# Side-chain substitutions in a minibinder against a DNA methyltransferase

Target, DNA methyltransferase: MALATPKQGTRPTTDRTKEAIFSHLDSWGVLDDARVLDLFAGTGALGIEALSRGARELTAVEASRPAAALIGKTMAQLKRNRSWSSDLRAQVLVRKAEAVAAGTANAPYDVVFIDPPYIFATEDCNQLLAALAENGWVNAHSVIVLERSARSSEPAAPAGWEITQSRTYGETAVFYIEAVSADVESTDSEDTEPEDQRESENSAD

Starting minibinder: SDYIDVESDEEFERAVREYVIEKLEERGIPYTPDELRELVAILMENPGNQEKFERALEEIKKRKEEQQ

Predicted structure:
Amino acid sequence: MALATPKQGTRPTTDRTKEAIFSHLDSWGVLDDARVLDLFAGTGALGIEALSRGARELTAVEASRPAAALIGKTMAQLKRNRSWSSDLRAQVLVRKAEAVAAGTANAPYDVVFIDPPYIFATEDCNQLLAALAENGWVNAHSVIVLERSARSSEPAAPAGWEITQSRTYGETAVFYIEAVSADVESTDSEDTEPEDQRESENSAD
Amino acid sequence: SDYIDVESDEEFERAVREYVIEKLEERGIPYTPDELRELVAILMENPGNQEKFERALEEIKKRKEEQQ
């Protein structure tokens, strides 16, 4: 047991990370009726938790067909046990997250989870973030939640976006990434962009 | 958009077995046929019971480390 003590800390830290993320998102009110995208869904834990906390729609992206099958069965069981409202929507896409983000979104998501495997390099995360912003997966009201090894280099938010908060829970760092507010007046080169972004986002409905 | 459709219990069990093997191999945990069946049974009973599955994985890992 002594050799497993650092590994025991890993399990409580992982549960702590999920609870901290959702406590934070709940305090912002961003989950109520939200469209949620979970780009590295794994077991579906993050996306399914978001549904339990009031999200209306989940798109779970998972490249492993066996993992995607488990997510799909879990969703079906939750619907059968009447734990979901009848207007809740959930789907699983068997695809790589990068391939999804490279396509054009039909509509933006309110919350996007990015919890890639640790071998996924920080520069790959930066490219993924840029693709999400460029291809319509997020808008000015969206929150991107990126989980990384605490030992990895810090990600770079794409143009028009910023890391608004970062927190470390054991060996996991969590970054909250949001669009730059139009109210920020210290950005000389952005004076016209906030107005264009607001108008564009309004016309997207 | 692609959806997951599991046509039979046999197809689902096959997917669960593949998933369990993936997780064991990712973590470098050697296993016996009985241990594989134990893990598969957890997810066949309730595919969403990831906490019980993770606990069982860790218990098997601990047993292997203590026996080695």

All structures and outcomes here were computed rather than measured, with effects on binding judged from models of the complex.

## F12Y

F12Y was predicted to boost binding. In the binder's first helix, Phe12 had rested against Leu70 and Lys73 of a target helix. Tyrosine kept the Lys73 contact and exchanged Leu70 for Ala69, while binder Val6 reached target Gly72 and binder Pro47 met Leu70. The hydroxyl made no evident hydrogen bond, so the benefit may have come from a resettling of the packing. This variant became the running best.

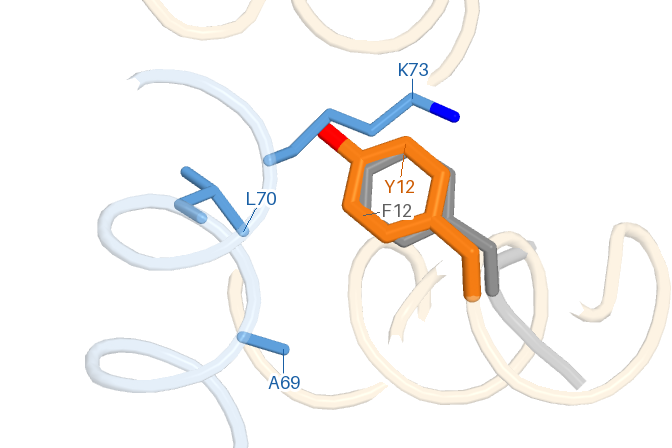
F12Y near target Ala69, Leu70 and Lys73, with the old side chain in gray, the new one in orange and target residues in blue. Throughout, dashed lines are the polar contacts of just the one model drawn; the discussion ignores those that don't recur across predictions.

## K61E

K61E left predicted binding essentially unchanged. Neither lysine nor glutamate at this site in the binder's third helix touched the target consistently, which probably explains why the charge reversal mattered so little. A salt bridge appeared between binder Asp2 and target Arg65, but the substitution was not kept.

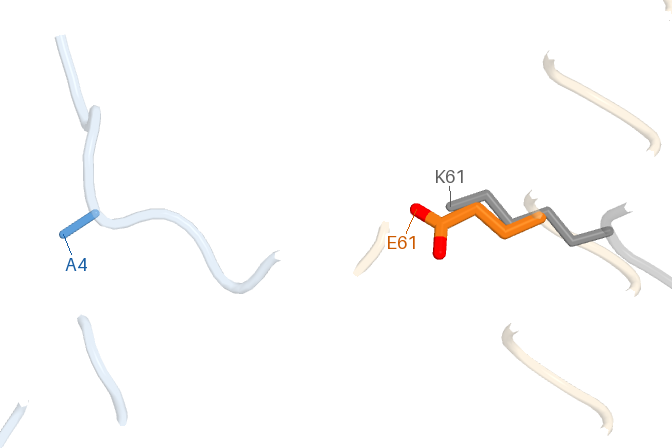
K61E, shown with target Ala4.

## I4P

I4P was predicted to destabilize the complex severely. Ile4, in the binder's N-terminal loop, had packed against target Arg65 and Ala69, and with proline no reliable binding arrangement emerged. Proline's short ring may have been unable to fill the space that isoleucine occupied, and it also constrains the backbone. Ile4 stayed.

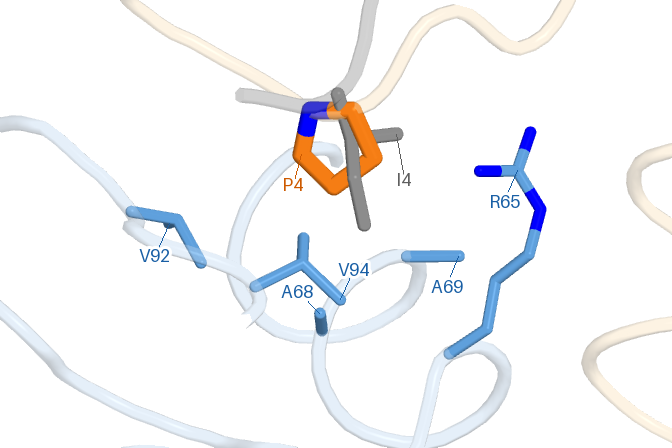
I4P beside target Arg65, Ala68, Ala69, Val92 and Val94.

## E54M

E54M was far inferior by the score and was discarded. Glu54, in the binder's third helix, had no persistent partner on the target, yet the methionine variant could not be docked with confidence. The contacts do not explain this loss.

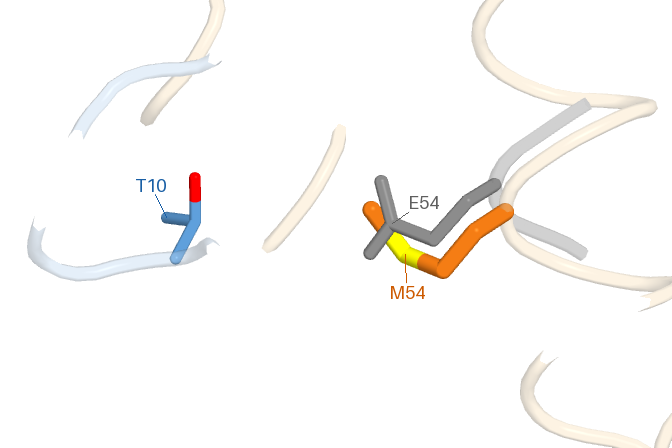
E54M, shown with target Thr10.

## D2I+E18M

The pair D2I+E18M was predicted to diminish binding sharply. Binder Asp2 had formed a salt bridge with target Arg95 and a backbone-to-backbone hydrogen bond with Val94, while Glu18 in the first helix lay against target Pro66. The variant's placement was uncertain. Isoleucine cannot pair with arginine's charge, a plausible cost, but the effects of the two substitutions could not be separated. Neither was retained.

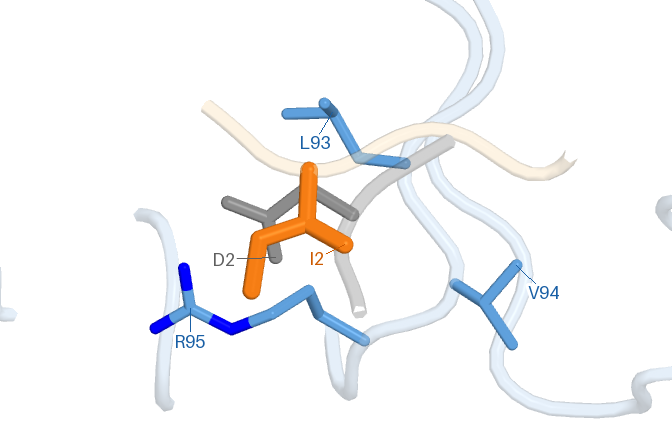
D2I near target Leu93, Val94 and Arg95.

## E18F+E22P

With E18F+E22P, the complex was predicted to be strongly destabilized. These binder positions lie one turn apart in the first helix, where Glu18 had touched target Pro66 and Glu22 had hydrogen-bonded to target Ser64. No dependable model of the bound variant was obtained. Proline cannot make that side-chain bond and tends to disrupt helices, and a bulky phenylalanine may also have fitted poorly. Both glutamates remained.

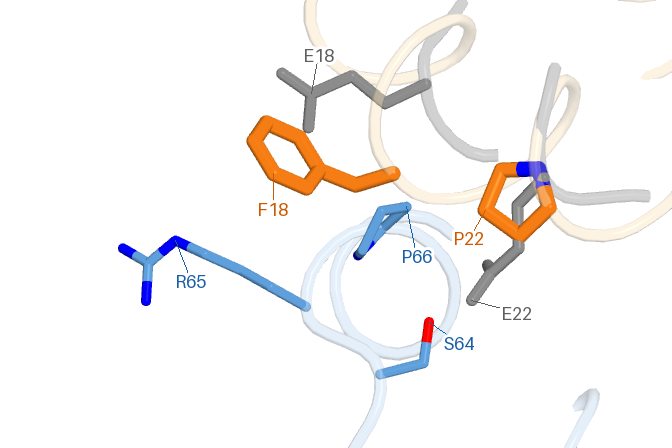
E18F+E22P near target Ser64, Arg65 and Pro66, with the variant superimposed on the earlier design's pose.

## Y12K+Y19D

Y12K+Y19D proved far inferior by the score. Binder Tyr12 had covered target Ala69 and Lys73, and Tyr19 had covered Pro66, Ala67 and Leu70. Without the two rings, the binder found no convincing position. Short, charged aspartate is a poor match for a nonpolar patch, and lysine could be repelled by Lys73, although either substitution might have caused most of the damage. The running best was unchanged.

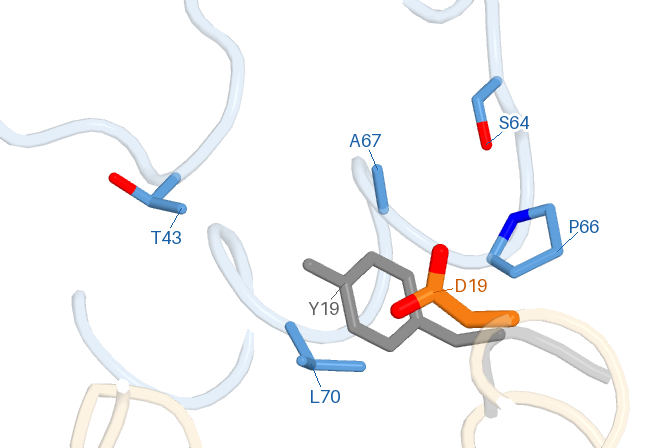
Y19D near target Thr43, Ser64, Pro66, Ala67 and Leu70, with the variant overlaid on the earlier design's pose.

## V6Q+E22L

A steep drop in predicted binding followed V6Q+E22L. Val6, in the binder's N-terminal loop, had sat against target Ala69, Gly72 and Lys73, and binder Glu22 had bonded to target Ser64. The variant had no well-defined bound position. It put a polar group at a packing site and a nonpolar one at a hydrogen-bonding site, and either mismatch could have been responsible. It was set aside.

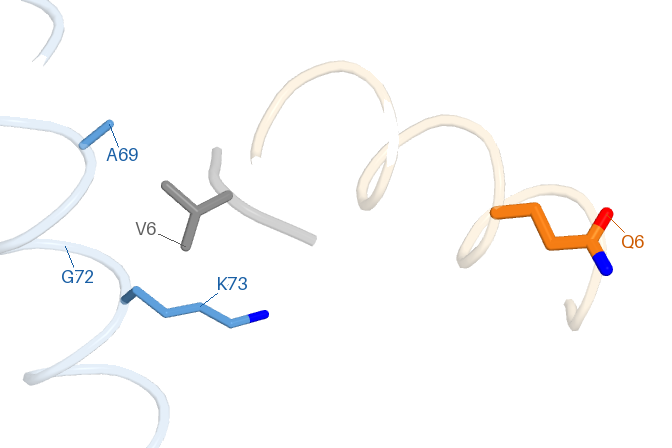
V6Q near target Ala69, Gly72 and Lys73, with the variant placed on the earlier design's pose.

## D9E+A15L

D9E+A15L was predicted to stabilize the complex substantially. In the binder's first helix, Asp9 had lacked a regular partner, whereas glutamate, one methylene longer, formed a salt bridge with target Lys73. Ala15 had only grazed target Pro66 and Ala69, but leucine packed against both and against Arg65. Binder Ile4 also gained target Val92, while Val6 lost Gly72.

Both new side chains apparently spanned gaps that their shorter predecessors had left, though their individual contributions are unknown. The pair joined Tyr12 in the new running best.

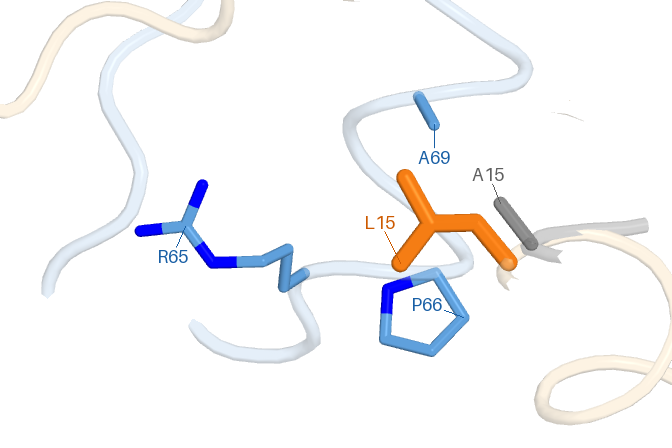
A15L beside target Arg65, Pro66 and Ala69.

## D5E

D5E was about level with the running best by the score. Asp5, in the binder's N-terminal loop, had made no lasting contact. The variant showed a backbone hydrogen bond from Glu5 to target Arg65 and a salt bridge from binder Glu11 to the same arginine. These additions brought no clear predicted benefit, perhaps because exposed polar contacts compete with water, and Asp5 was retained.

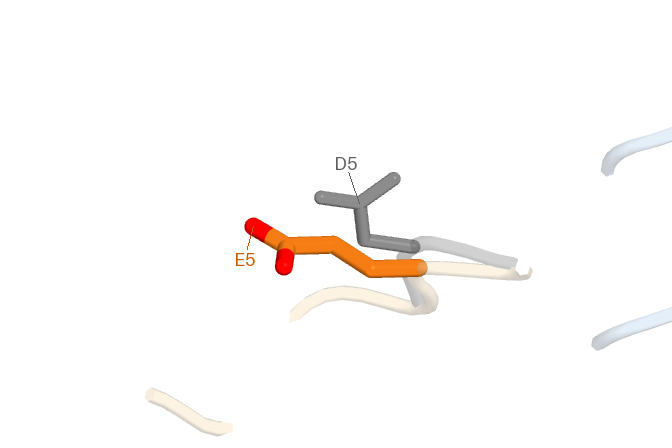
D5E, with no target residue near enough to be drawn.

## Q50E

Q50E was predicted to diminish binding. Gln50, in the binder's third helix, had packed against Thr43 in a target loop, but glutamate only brushed Thr43 and Ala45. The whole binder shifted: its Asp2 lost both packing and salt bridge with target Arg95, and its Tyr3 moved from target Leu93 to Val92. A carboxylate is costlier to withdraw from water than an amide, which may have disfavored close packing here. Gln50 was kept.

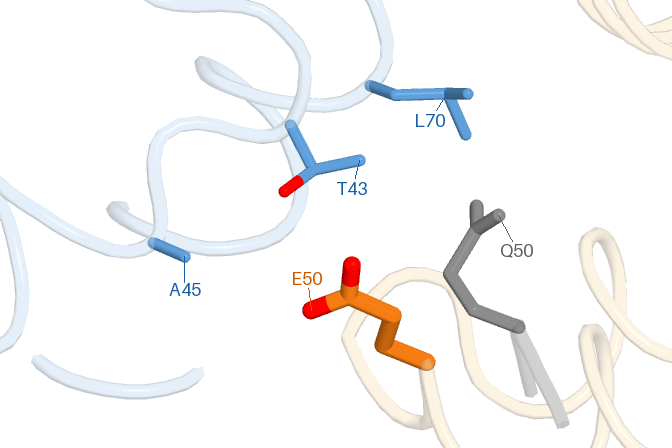
Q50E near target Thr43, Ala45 and Leu70.

## I4L+E22P

I4L+E22P was predicted to destabilize the complex greatly. Binder Ile4 by now nestled among Arg65, Ala68 and Ala69 of the target helix and Val92 and Val94 of the adjacent strand, with a backbone hydrogen bond to Val92. Binder Glu22 still bonded to target Ser64. The variant could not be positioned reliably and was dropped. Leucine branches differently from isoleucine, but the helix-breaking proline could have sufficed to cause the loss, so leucine's own effect remained unknown.

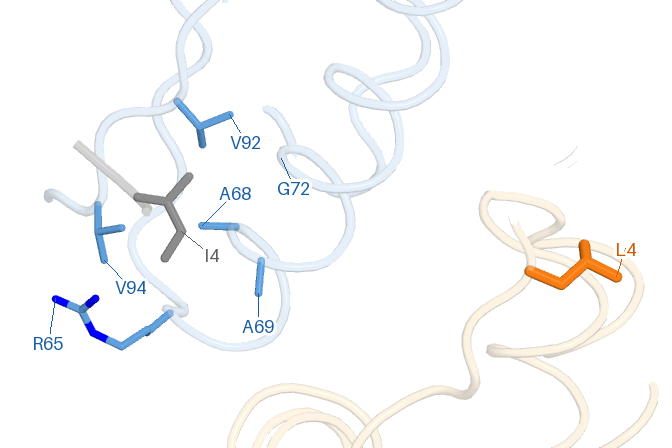
I4L among target Arg65, Ala68, Ala69, Gly72, Val92 and Val94, with the variant superimposed on the earlier design's pose.

## I4S

On its own, I4S was far inferior by the score. Serine gave up the binder's contacts in the cleft between target helix and strand and only skimmed target Ala90. The binder moved, and its Asp2 lost its hold on target Val94 and Arg95. Together with I4P, this suggested that a sizable hydrophobic side chain at position 4 anchored the N-terminal loop. Isoleucine was again preserved.

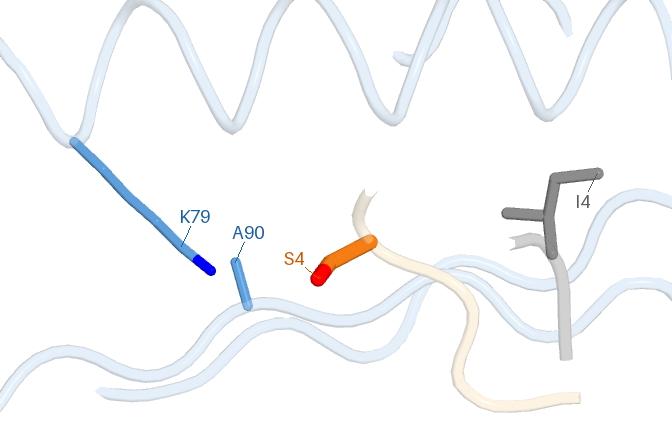
I4S near target Lys79 and Ala90, with the old binder overlaid on the new pose.

## P33E+G48Q

P33E+G48Q was predicted to boost binding. Position 33, in the binder's second helix, made no sustained contact as either proline or glutamate. Gly48, in the loop before the third helix, had also lacked a partner, but glutamine hydrogen-bonded to the backbone of target Thr43 and to Thr74, against which it also packed. That made Gln48 the likelier contributor, although an indirect effect of Glu33 could not be excluded. Both were carried into the running best.

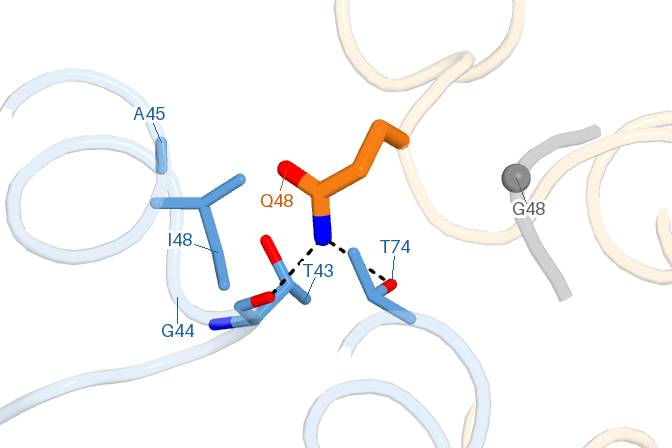
G48Q near target Thr43, Gly44, Ala45, Ile48 and Thr74.

## Q48H

Q48H was inferior by the score and was not adopted. Histidine at binder position 48 packed against the target's Thr74 and Ile48 but lost both of glutamine's hydrogen bonds. The flexible amide probably reached polar partners that the rigid ring could not, and packing alone did not appear to compensate.

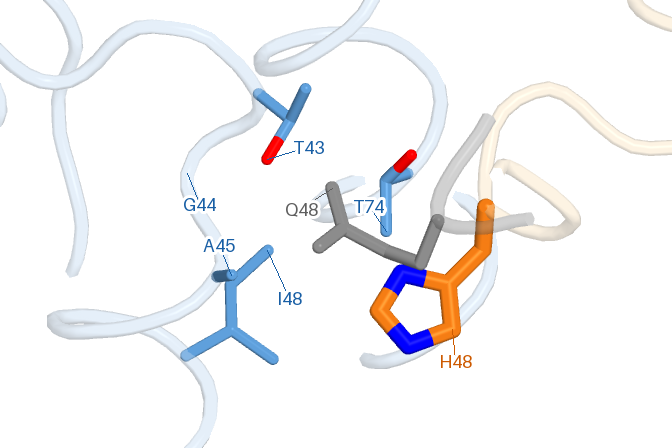
Q48H near target Thr43, Gly44, Ala45, Ile48 and Thr74.

## The resulting design

The best design overall carried D9E+F12Y+A15L+P33E+G48Q. It was far superior to the starting minibinder by the score, and its interface was predicted with confidence.

Final minibinder: SDYIDVESEEEYERLVREYVIEKLEERGIPYTEDELRELVAILMENPQNQEKFERALEEIKKRKEEQQ

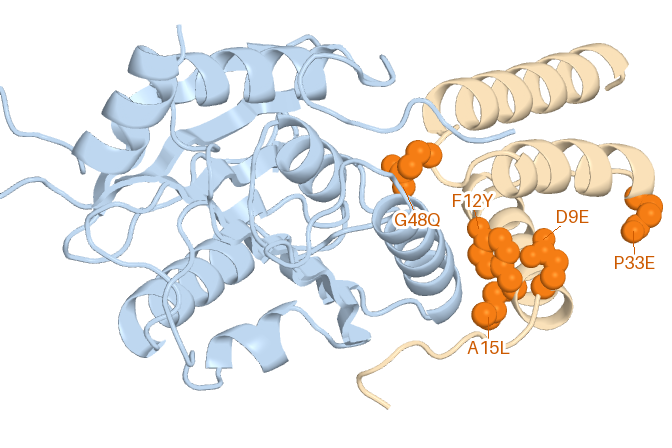
The final complex, with the target in pale blue, the binder in pale orange and the side chains that differ from the start as orange spheres.

## What this target wants from a binder

The predictions favored nonpolar coverage of the target helix from Arg65 to Thr74. Binder Tyr12 and Tyr19 supplied aromatic rings, Leu15 lay over Pro66 and Ala69, and Val6, Leu43 and Pro47 completed the surface. Ile4 provided a hydrophobic anchor between that helix and target Val92 and Val94.

Around this core, the models favored acidic side chains at binder positions 2 and 9, paired with target Arg95 and Lys73. Near target Thr43 they preferred neutral amides, with Gln48 for hydrogen bonding and Gln50 for packing.

Serine or proline at binder position 4, histidine at 48, glutamate at 50 and, for unexplained reasons, methionine at 54 were each disfavored. Variants that charged both tyrosine sites or replaced Glu18 or Glu22 also fared badly, though only paired substitutions were tried, and Glu22's bond to target Ser64 was not among the final contacts. Extra polar contacts with target Arg65 offered no clear predicted advantage.